The target was an NADPH-dependent FMN reductase-like domain-containing protein from Bacteroidota. Its binding site combined a strand, which offered backbone hydrogen bonds, with a helix carrying both charged and hydrophobic side chains.

Target sequence: MKVEYYLTVSGSPHPDSANSRLLAALAALSPVATKSSFPVDHLPLFQPSLDQSPLSPSVIEWRRDWELARAVVISTPAYLDNLPGVLKNALDWLTTPGVAQDKPVLALTFCPHAPRGAHAMESLLWSLQALGTRVVAQLPCYQNEVSFDKNGDIEAGPEREILTEALRLLP

Starting nanobody sequence: QLQLVESGGGLVQAGGSLRLSCTASGSILQMGWFRQGPGKEREFVAVIRVSDGSTYYVDSVKGRFTISRDNAKNTLYLQMNSLKSEDTAVYYCAARRLTGNLLLYYWGKGTRVTVSS

Predicted structure:
Amino acid sequence: MKVEYYLTVSGSPHPDSANSRLLAALAALSPVATKSSFPVDHLPLFQPSLDQSPLSPSVIEWRRDWELARAVVISTPAYLDNLPGVLKNALDWLTTPGVAQDKPVLALTFCPHAPRGAHAMESLLWSLQALGTRVVAQLPCYQNEVSFDKNGDIEAGPEREILTEALRLLP
Amino acid sequence: QLQLVESGGGLVQAGGSLRLSCTASGSILQMGWFRQGPGKEREFVAVIRVSDGSTYYVDSVKGRFTISRDNAKNTLYLQMNSLKSEDTAVYYCAARRLTGNLLLYYWGKGTRVTVSS
């Protein structure tokens, strides 16, 4: 039985991070069921020599999540004006041909304030391009512009509406 | 390359009405109005979702302001009724546009609305 879902991927290793909070709120806005990815900071460090049988169970699950996902929503902070190392490492594990090819992606940065995250977005897009994904939109988002209610849902306003529209760009 | 052209600002007495308009071009996903009062941060006023026409307003203007859009002309309107002195601000048209796959805000230069007592 096929289960169609959007895979959400947080670039922050902290489970209560702002980026994970945003992705949880987007699940409530999504017209398609969502699944949170295997936590990227739990993946082993990528080495080409380890990309062969037997694979770590976490790598198997990570690749299967991408393979089965209808689309992927990535939200990442910027560390040292670039991708968090754990997110880059997770992307490295997707180099196996066919896993990420043509996968629709919504790419978000969720940094404290504008203009933070521009270089991280650029770096993310280089990796997504190298993986052969199809980035439907890149949307810089900022923590000081998004309000959450006590249930963790995004409060009414322009940012909630544009995030809703961005999700509609996914198949 | 996106041009947002606002019009309709002016001086009006409390209780009066004004209609603002804004024309934009391109692949627009969201249009809206923001305002900045004297010594204040820019604040959200109203937004319309282009795909289905859904509207959202800040509480302070609900029932008094109406946002609407002419989809054929990509023209946004803000009908402002029962104006109060607190509504005095520079009003900015804003659009979220997809250029390639990049979604960014584009802002007009603003139109001044002054509400006198």
């Amino acid at each position: 039985m096929k289960v169609e879902y959007y895979l959400t991927v947080s670039g922050s290793p902290h489970p209560d991070s702002a980026n994970s909070r945003l992705l949880a709120a987007l699940a409530a806005l999504s017209p398609v069921a969502t699944k949170s990815s295997f936590p990227v900071d739990h993946l082993p460090l990528f080495q080409p020599s380890l990309d062969q049988s037997p694979l770590s169970p976490s790598v198997i699950e990570w690749r299967r999540d991408w393979e089965l996902a209808r689309a992927v929503v990535i939200s990442t902070p910027a560390y040292l004006d670039n991708l968090p190392g754990v997110l880059k490492n997770a992307l490295d594990w997707l180099t196996t041909p066919g896993v990420a090819q043509d996968k629709p992606v919504l790419a978000l940065t969720f940094c404290p304030h504008a203009p933070r995250g521009a270089h991280a977005m650029e770096s993310l897009l280089w990796s997504l391009q190298a993986l052969g994904t199809r980035v439907v939109a890149q949307l810089p988002c900022y923590q000081n512009e998004v309000s959450f209610d006590k249930n963790g849902d995004i409060e009414a306003g322009p940012e909630r509406e544009i995030l809703t529209e961005a999700l509609r760009l996914l198949p | 390359q996106l041009q947002l052209v606002e019009s309709g600002g002016g001086l009006v007495q409390a209780g009066g009405s004004l209609r603002l308009s804004c024309t934009a071009s391109g692949s627009i996903l969201q249009m809206g109005w923001f305002r900045q009062g004297p010594g204040k941060e820019r604040e959200f006023v109203a937004v319309i979702r282009v795909s289905d026409g859904s509207t959202y307003y800040v509480d302070s203007v609900k029932g008094r302001f109406t946002i609407s859009r002419d989809n054929a002309k990509n023209t946004l309107y803000l009908q402002m009724n029962s104006l109060k002195s607190e509504d005095t601000a520079v009003y900015y048209c804003a659009a979220r546009r997809l250029t390639g796959n990049l979604l960014l805000y584009y802002w007009g230069k603003g139109t001044r609305v002054t509400v006198s007592s």

All complexes described here were modelled, and every binding outcome was predicted from those models rather than measured. Numbering runs sequentially along each chain, not by an antibody scheme, so the site's residues, from 135 upward, always belong to the target.

The target strand ran from Ala137 to Pro140 and the helical part of the site from Pro158 to Leu169. Binder residues Asn101 to Leu103 lay along the strand, while Phe34, Phe44, Arg49 and others met the helix. Each mutant was made from and compared with the reference, meaning the best design up to that point.

## Tyr56 to Lys

Mutating binder Tyr56 to Lys was predicted to be strongly deleterious. The tyrosine had rested against target Glu161, whereas the mutant could not be placed reliably on the target. Lysine might seem a natural partner for glutamate, but a flexible charged chain was probably a poor substitute for the broad ring.

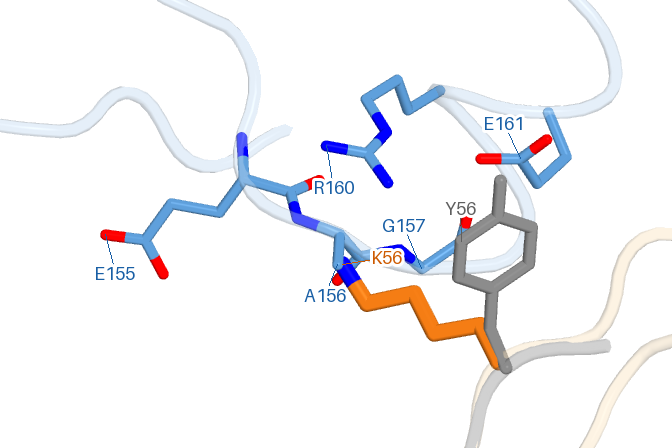
Tyr56 to Lys, overlaid on the reference pose, with the old side chain gray, the new one orange and target residues, including Arg160 and Glu161, blue. The close-ups each come from a single predicted structure, whose polar contacts are dashed; only those that persist from model to model count as bonds in the text.

## Gln30 to Val

With Gln30 changed to Val, the nanobody was expected to be a much stronger binder. Glutamine had touched target Pro158 and Ile162 and hydrogen-bonded to the Pro158 backbone. Valine gave up that bond and sat against Glu161 and Ile162. A compact nonpolar group likely suited this surface better than an amide, which is costly to remove from water. This mutant became the reference.

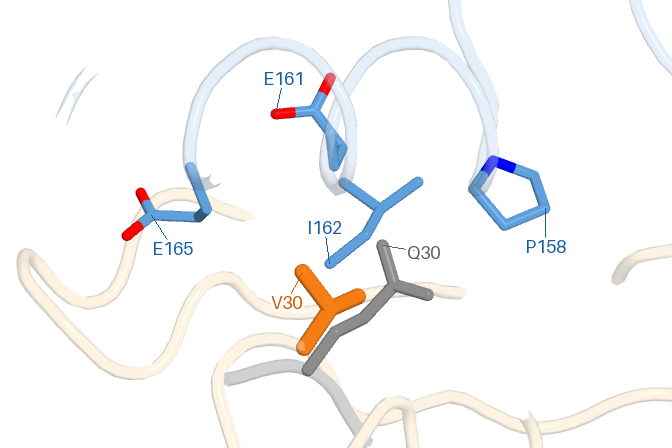
Gln30 to Val, with target Pro158, Glu161, Ile162 and Glu165.

## Arg96 to Val

Changing binder Arg96 to Val was expected to help. It removed a salt bridge to target Glu159 but kept the contact with Ile162. Nearby, binder Leu29 and Leu103 left Ile162, the former reaching target Leu169 and the latter Ala137 and Ala166. A smaller, uncharged residue may have let these hydrophobic surfaces settle together. Val96 was carried forward alongside Val30.

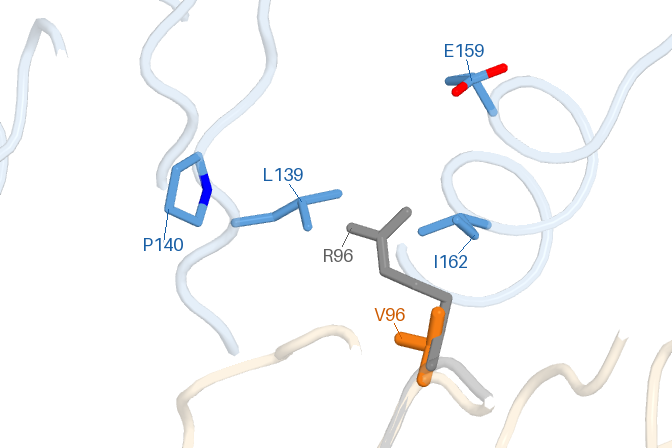
Arg96 to Val, with target Leu139, Pro140, Glu159 and Ile162.

## Ser51 to Asp

Binder Ser51 to Asp was expected to hurt. Serine had hydrogen-bonded to both Glu165 and Arg168 of the target. Aspartate formed a salt bridge with Arg168 but brought its negative charge close to Glu165. That repulsion, together with some rearranged packing elsewhere, plausibly outweighed the new pairing, and Ser51 stayed.

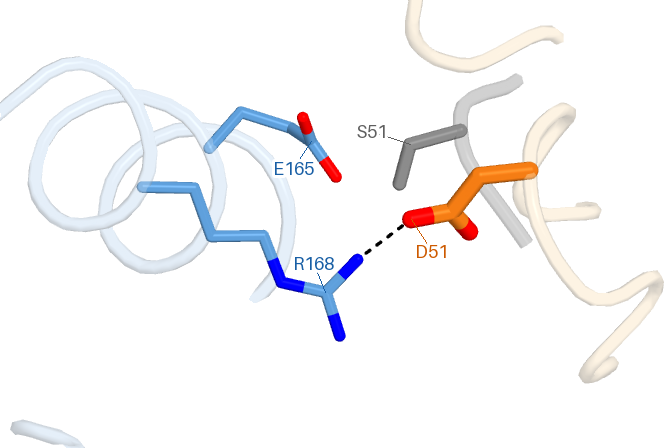
Ser51 to Asp, with target Glu165 and Arg168.

## Asn101 to Tyr

The Asn101 to Tyr mutant was expected to be a far weaker binder. Asparagine had made a backbone-to-backbone hydrogen bond with target Gln138, a further bond to that residue and another to the backbone of Val135. Tyrosine preserved only the backbone pairing with Gln138. The short amide apparently had a geometry that the ring could not reproduce, so the reference kept it.

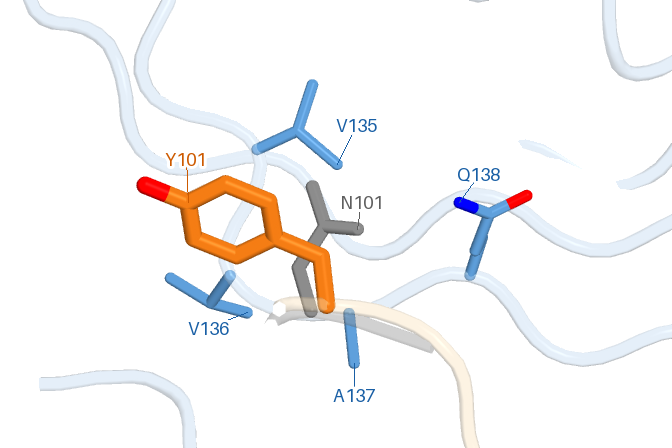
Asn101 to Tyr, with target Val135 through Gln138.

## Val30 to Tyr

A large loss in binding was predicted for binder Val30 to Tyr. Valine had nestled against target Glu161, Ile162 and Glu165, but tyrosine yielded no trustworthy model of the complex. Taken with the earlier glutamine, this suggested a snug space that favored a small nonpolar side chain. Val30 was retained.

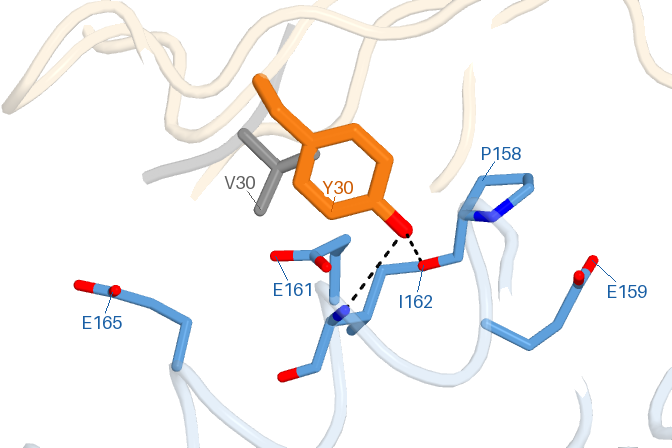
Val30 to Tyr, with target residues including Glu161, Ile162 and Glu165.

## Leu103 to Trp

Enlarging binder Leu103 to Trp was expected to hurt severely. Leucine had paired its backbone with target Gln138 while contacting Ala137 and Leu139 on the strand and Ala166 and Leu169 on the helix. The mutant had no dependable binding orientation and was set aside. The indole was probably too bulky for the hydrophobic space between strand and helix.

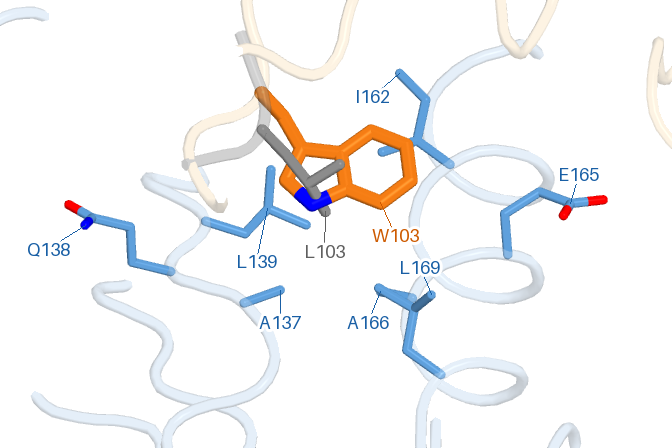
Leu103 to Trp, with target residues including Ala137, Leu139, Ala166 and Leu169.

## Ser51 to Tyr

Binder Ser51 to Tyr was predicted to be neutral. The hydrogen bonds to target Glu165 and Arg168 gave way to a ring lying against Arg168. Binder Asp52 also lost both its salt bridge to Arg168 and its unfavorable closeness to Glu165. These gains and losses may have cancelled, and the reference was unchanged.

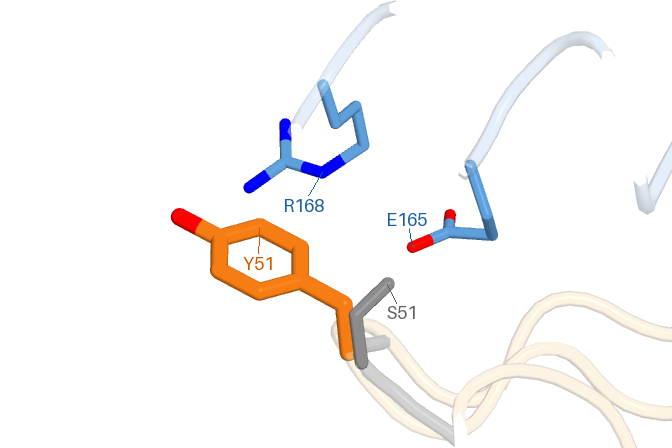
Ser51 to Tyr, with target Glu165 and Arg168.

## Val96 to Met

Little change in affinity was expected from binder Val96 to Met. Methionine kept the contact with target Ile162 and also reached Leu139. The position seemed to accept a longer, flexible nonpolar chain without rewarding the extra reach. Val96 remained.

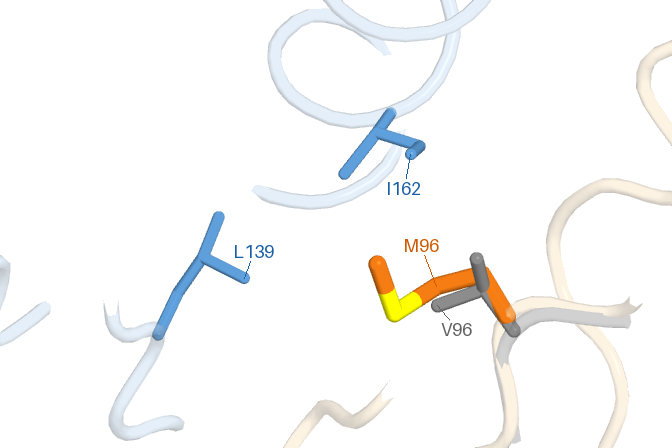
Val96 to Met, with target Leu139 and Ile162.

## Tyr56 to Asp

Mutating binder Tyr56 to Asp was predicted to be deleterious. In this reference, the ring lay against the target loop at Ala156 and Gly157. Aspartate exchanged those contacts for a salt bridge with Arg160. Charges of both signs had now fared poorly here, suggesting that the ring's packing mattered more than an ionic partner. Tyr56 was kept.

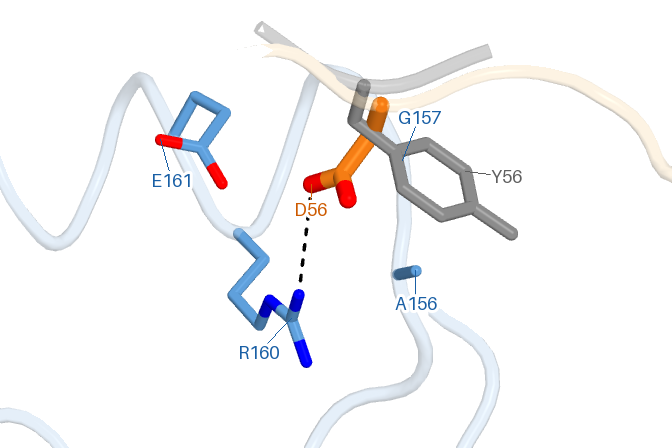
Tyr56 to Asp, with target Ala156, Gly157, Arg160 and Glu161.

## Leu102 to Gly

Trimming Leu102 to Gly was expected to give a much weaker binder. Leucine had leaned on target Gln138, and without it the nanobody could not be positioned with confidence. Glycine removes the side chain and loosens the backbone, so it may also have unsettled the strand pairing of binder Asn101 and Leu103. The mutation was not kept.

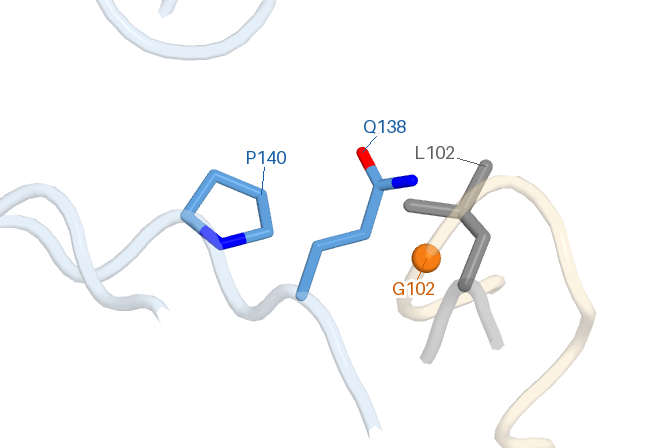
Leu102 to Gly, with target Gln138 and Pro140.

## Arg49 to Asp

The charge reversal of binder Arg49 to Asp was predicted to be highly deleterious. Arginine had formed salt bridges with target Glu161 and Glu165, despite lying near Arg168. Aspartate paired with Arg168 but faced both glutamates with a like charge. The acidic pair appeared to dominate this spot, and Arg49 stayed.

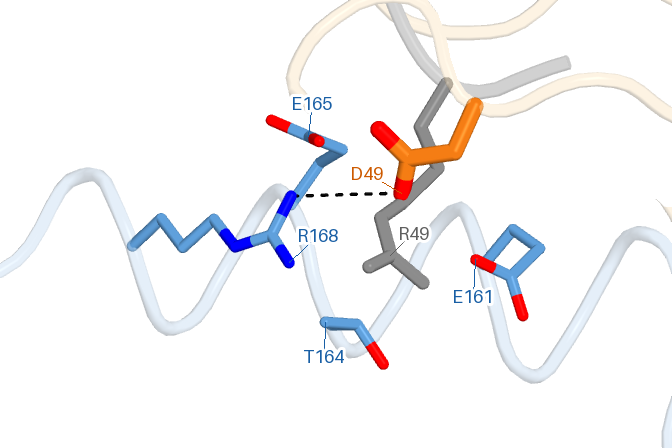
Arg49 to Asp, with target Glu161, Thr164, Glu165 and Arg168.

## Leu102 to Thr

Binder Leu102 to Thr was expected neither to help nor to hurt. Threonine maintained the packing against target Gln138 and added a hydrogen bond to it, while binder Leu103 lost touch with Ala166. A small branched side chain seemed enough to supply what glycine could not. With no predicted advantage, it was not adopted.

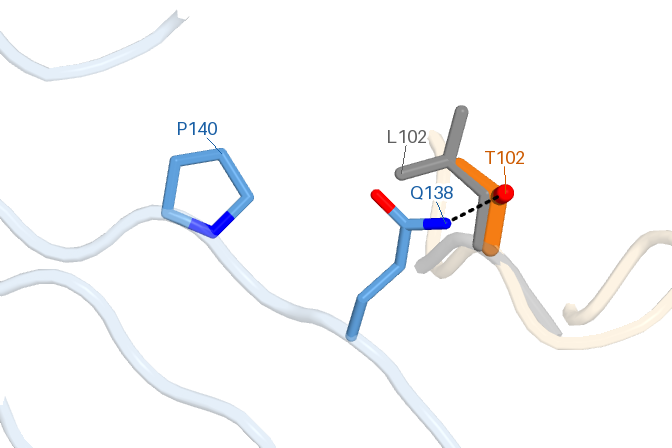
Leu102 to Thr, with target Gln138 and Pro140.

## Leu98 to Val

Shortening Leu98 to Val was expected to produce a weaker binder. Leucine had reached target Leu169, whereas valine made no consistent contact with the target, and binder Leu103 no longer met Ala137. Valine was probably too short to span the gap, despite its similar chemistry. The reference retained Leu98.

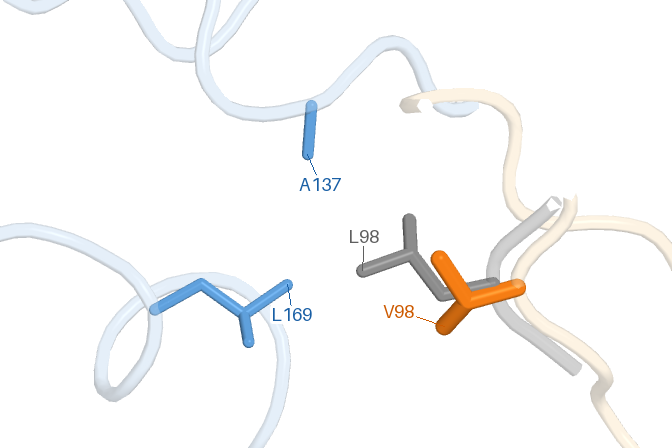
Leu98 to Val, with target Ala137 and Leu169.

## Leu104 to Arg

Binder Leu104 to Arg was predicted to be beneficial. Leucine had made no lasting target contact and arginine only grazed Ile162, so direct contacts did not explain the gain. The effect may have been indirect: binder Phe44, Leu102 and Leu103 picked up target Gly157, Pro140 and Ile162, respectively, although binder Val30 and Arg49 lost some packing. Arg104 joined Val30 and Val96 in the reference.

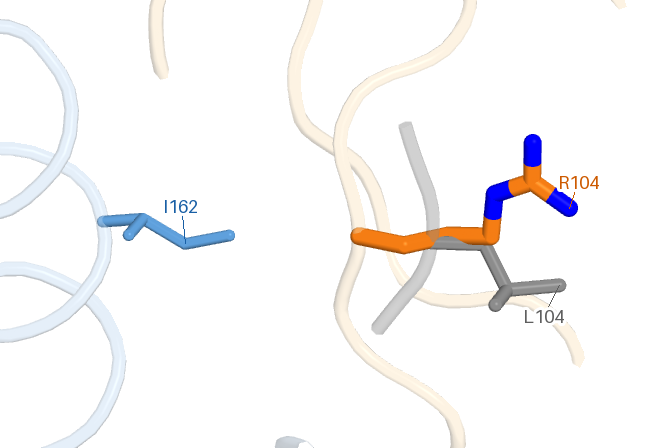
Leu104 to Arg, with target Ile162.

## Leu103 to Ile

The prediction for binder Leu103 to Ile was neutral. Isoleucine preserved the backbone bond with target Gln138 and the contacts with Leu139 and Ala166, trading Ile162 and Leu169 for Ala137. Unlike tryptophan, an aliphatic residue of leucine's size appeared to fit. Leu103 was left in place.

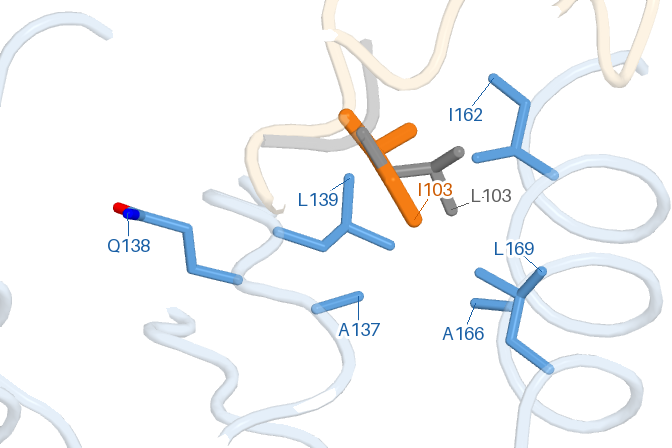
Leu103 to Ile, with target Ala137, Gln138, Leu139, Ile162, Ala166 and Leu169.

## Val96 to Tyr

Changing binder Val96 to Tyr was expected to hurt. Like methionine, tyrosine added target Leu139 to the existing Ile162 contact, but here binder Tyr105 lost its hydrogen bond to the Pro158 backbone. That bond had also disappeared in the neutral Leu103 to Ile mutant, so it was unlikely to be the whole explanation. A rigid ring with a polar tip may have been harder to accommodate, and Val96 stayed.

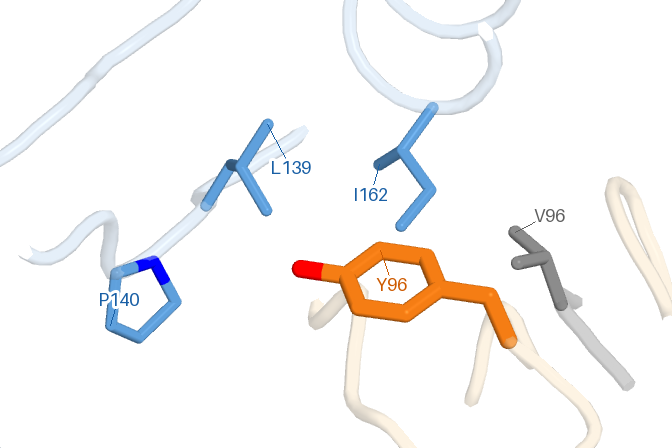
Val96 to Tyr, with target Leu139, Pro140 and Ile162.

## Leu102 to Asn

The Leu102 to Asn mutant was expected to be a weaker binder. Leucine had covered target Gln138 and Pro140, but asparagine touched only Gln138. Binder Leu103 also lost Ile162, and Tyr105 came away from Pro158. Since threonine had been tolerated in an earlier reference, asparagine's shape or smaller nonpolar surface was a likelier cause than polarity alone. Leu102 was retained.

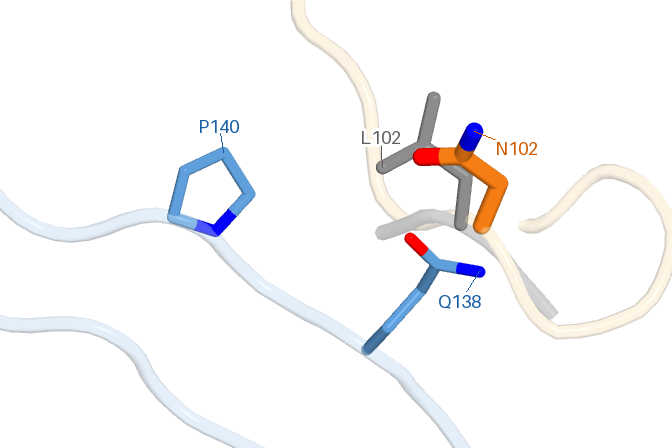
Leu102 to Asn, with target Gln138 and Pro140.

## The resulting design

The best design combined Gln30 to Val, Arg96 to Val and Leu104 to Arg. It was expected to be a much stronger binder than the starting nanobody, and its interface was modelled with confidence.

Final sequence: QLQLVESGGGLVQAGGSLRLSCTASGSILVMGWFRQGPGKEREFVAVIRVSDGSTYYVDSVKGRFTISRDNAKNTLYLQMNSLKSEDTAVYYCAAVRLTGNLLRYYWGKGTRVTVSS

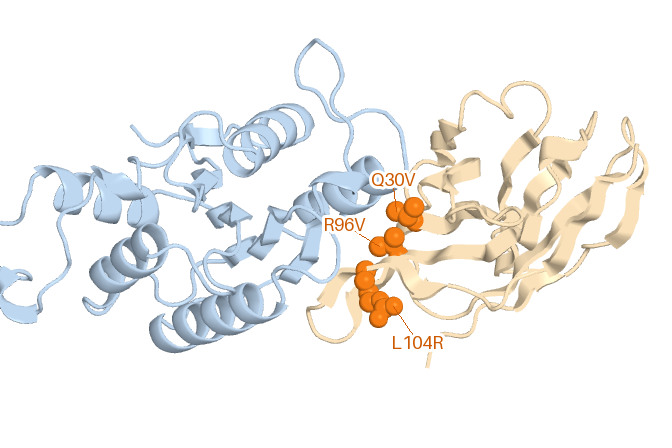
The final complex, with the target pale blue, the binder pale orange and the side chains that differ from the start as orange spheres.

## What the predictions favored

Along the target strand, the predictions favored backbone pairing with Gln138 through binder positions 101 and 103. Position 101 did better with asparagine's hydrogen bonds than with a ring, and 102 accepted leucine or threonine but suffered with glycine or asparagine. Position 103 called for leucine or isoleucine, rather than tryptophan, between strand and helix.

Against the helix, they favored nonpolar binder side chains of matching size: valine at 30, valine or methionine at 96 beside target Ile162, and a leucine at 98 long enough to reach target Leu169. Tyrosine at 30 or 96 was best avoided, as were the original glutamine and arginine, despite their polar bonds.

The preferred charge depended on the surroundings. The models favored binder Arg49 facing target Glu161 and Glu165, tyrosine over either charge at 56, and uncharged serine or tyrosine over aspartate at 51. They also preferred arginine to leucine at 104, for reasons the contacts left unclear. A new salt bridge brought no predicted benefit when it sacrificed packing or placed an acid beside the target's glutamates.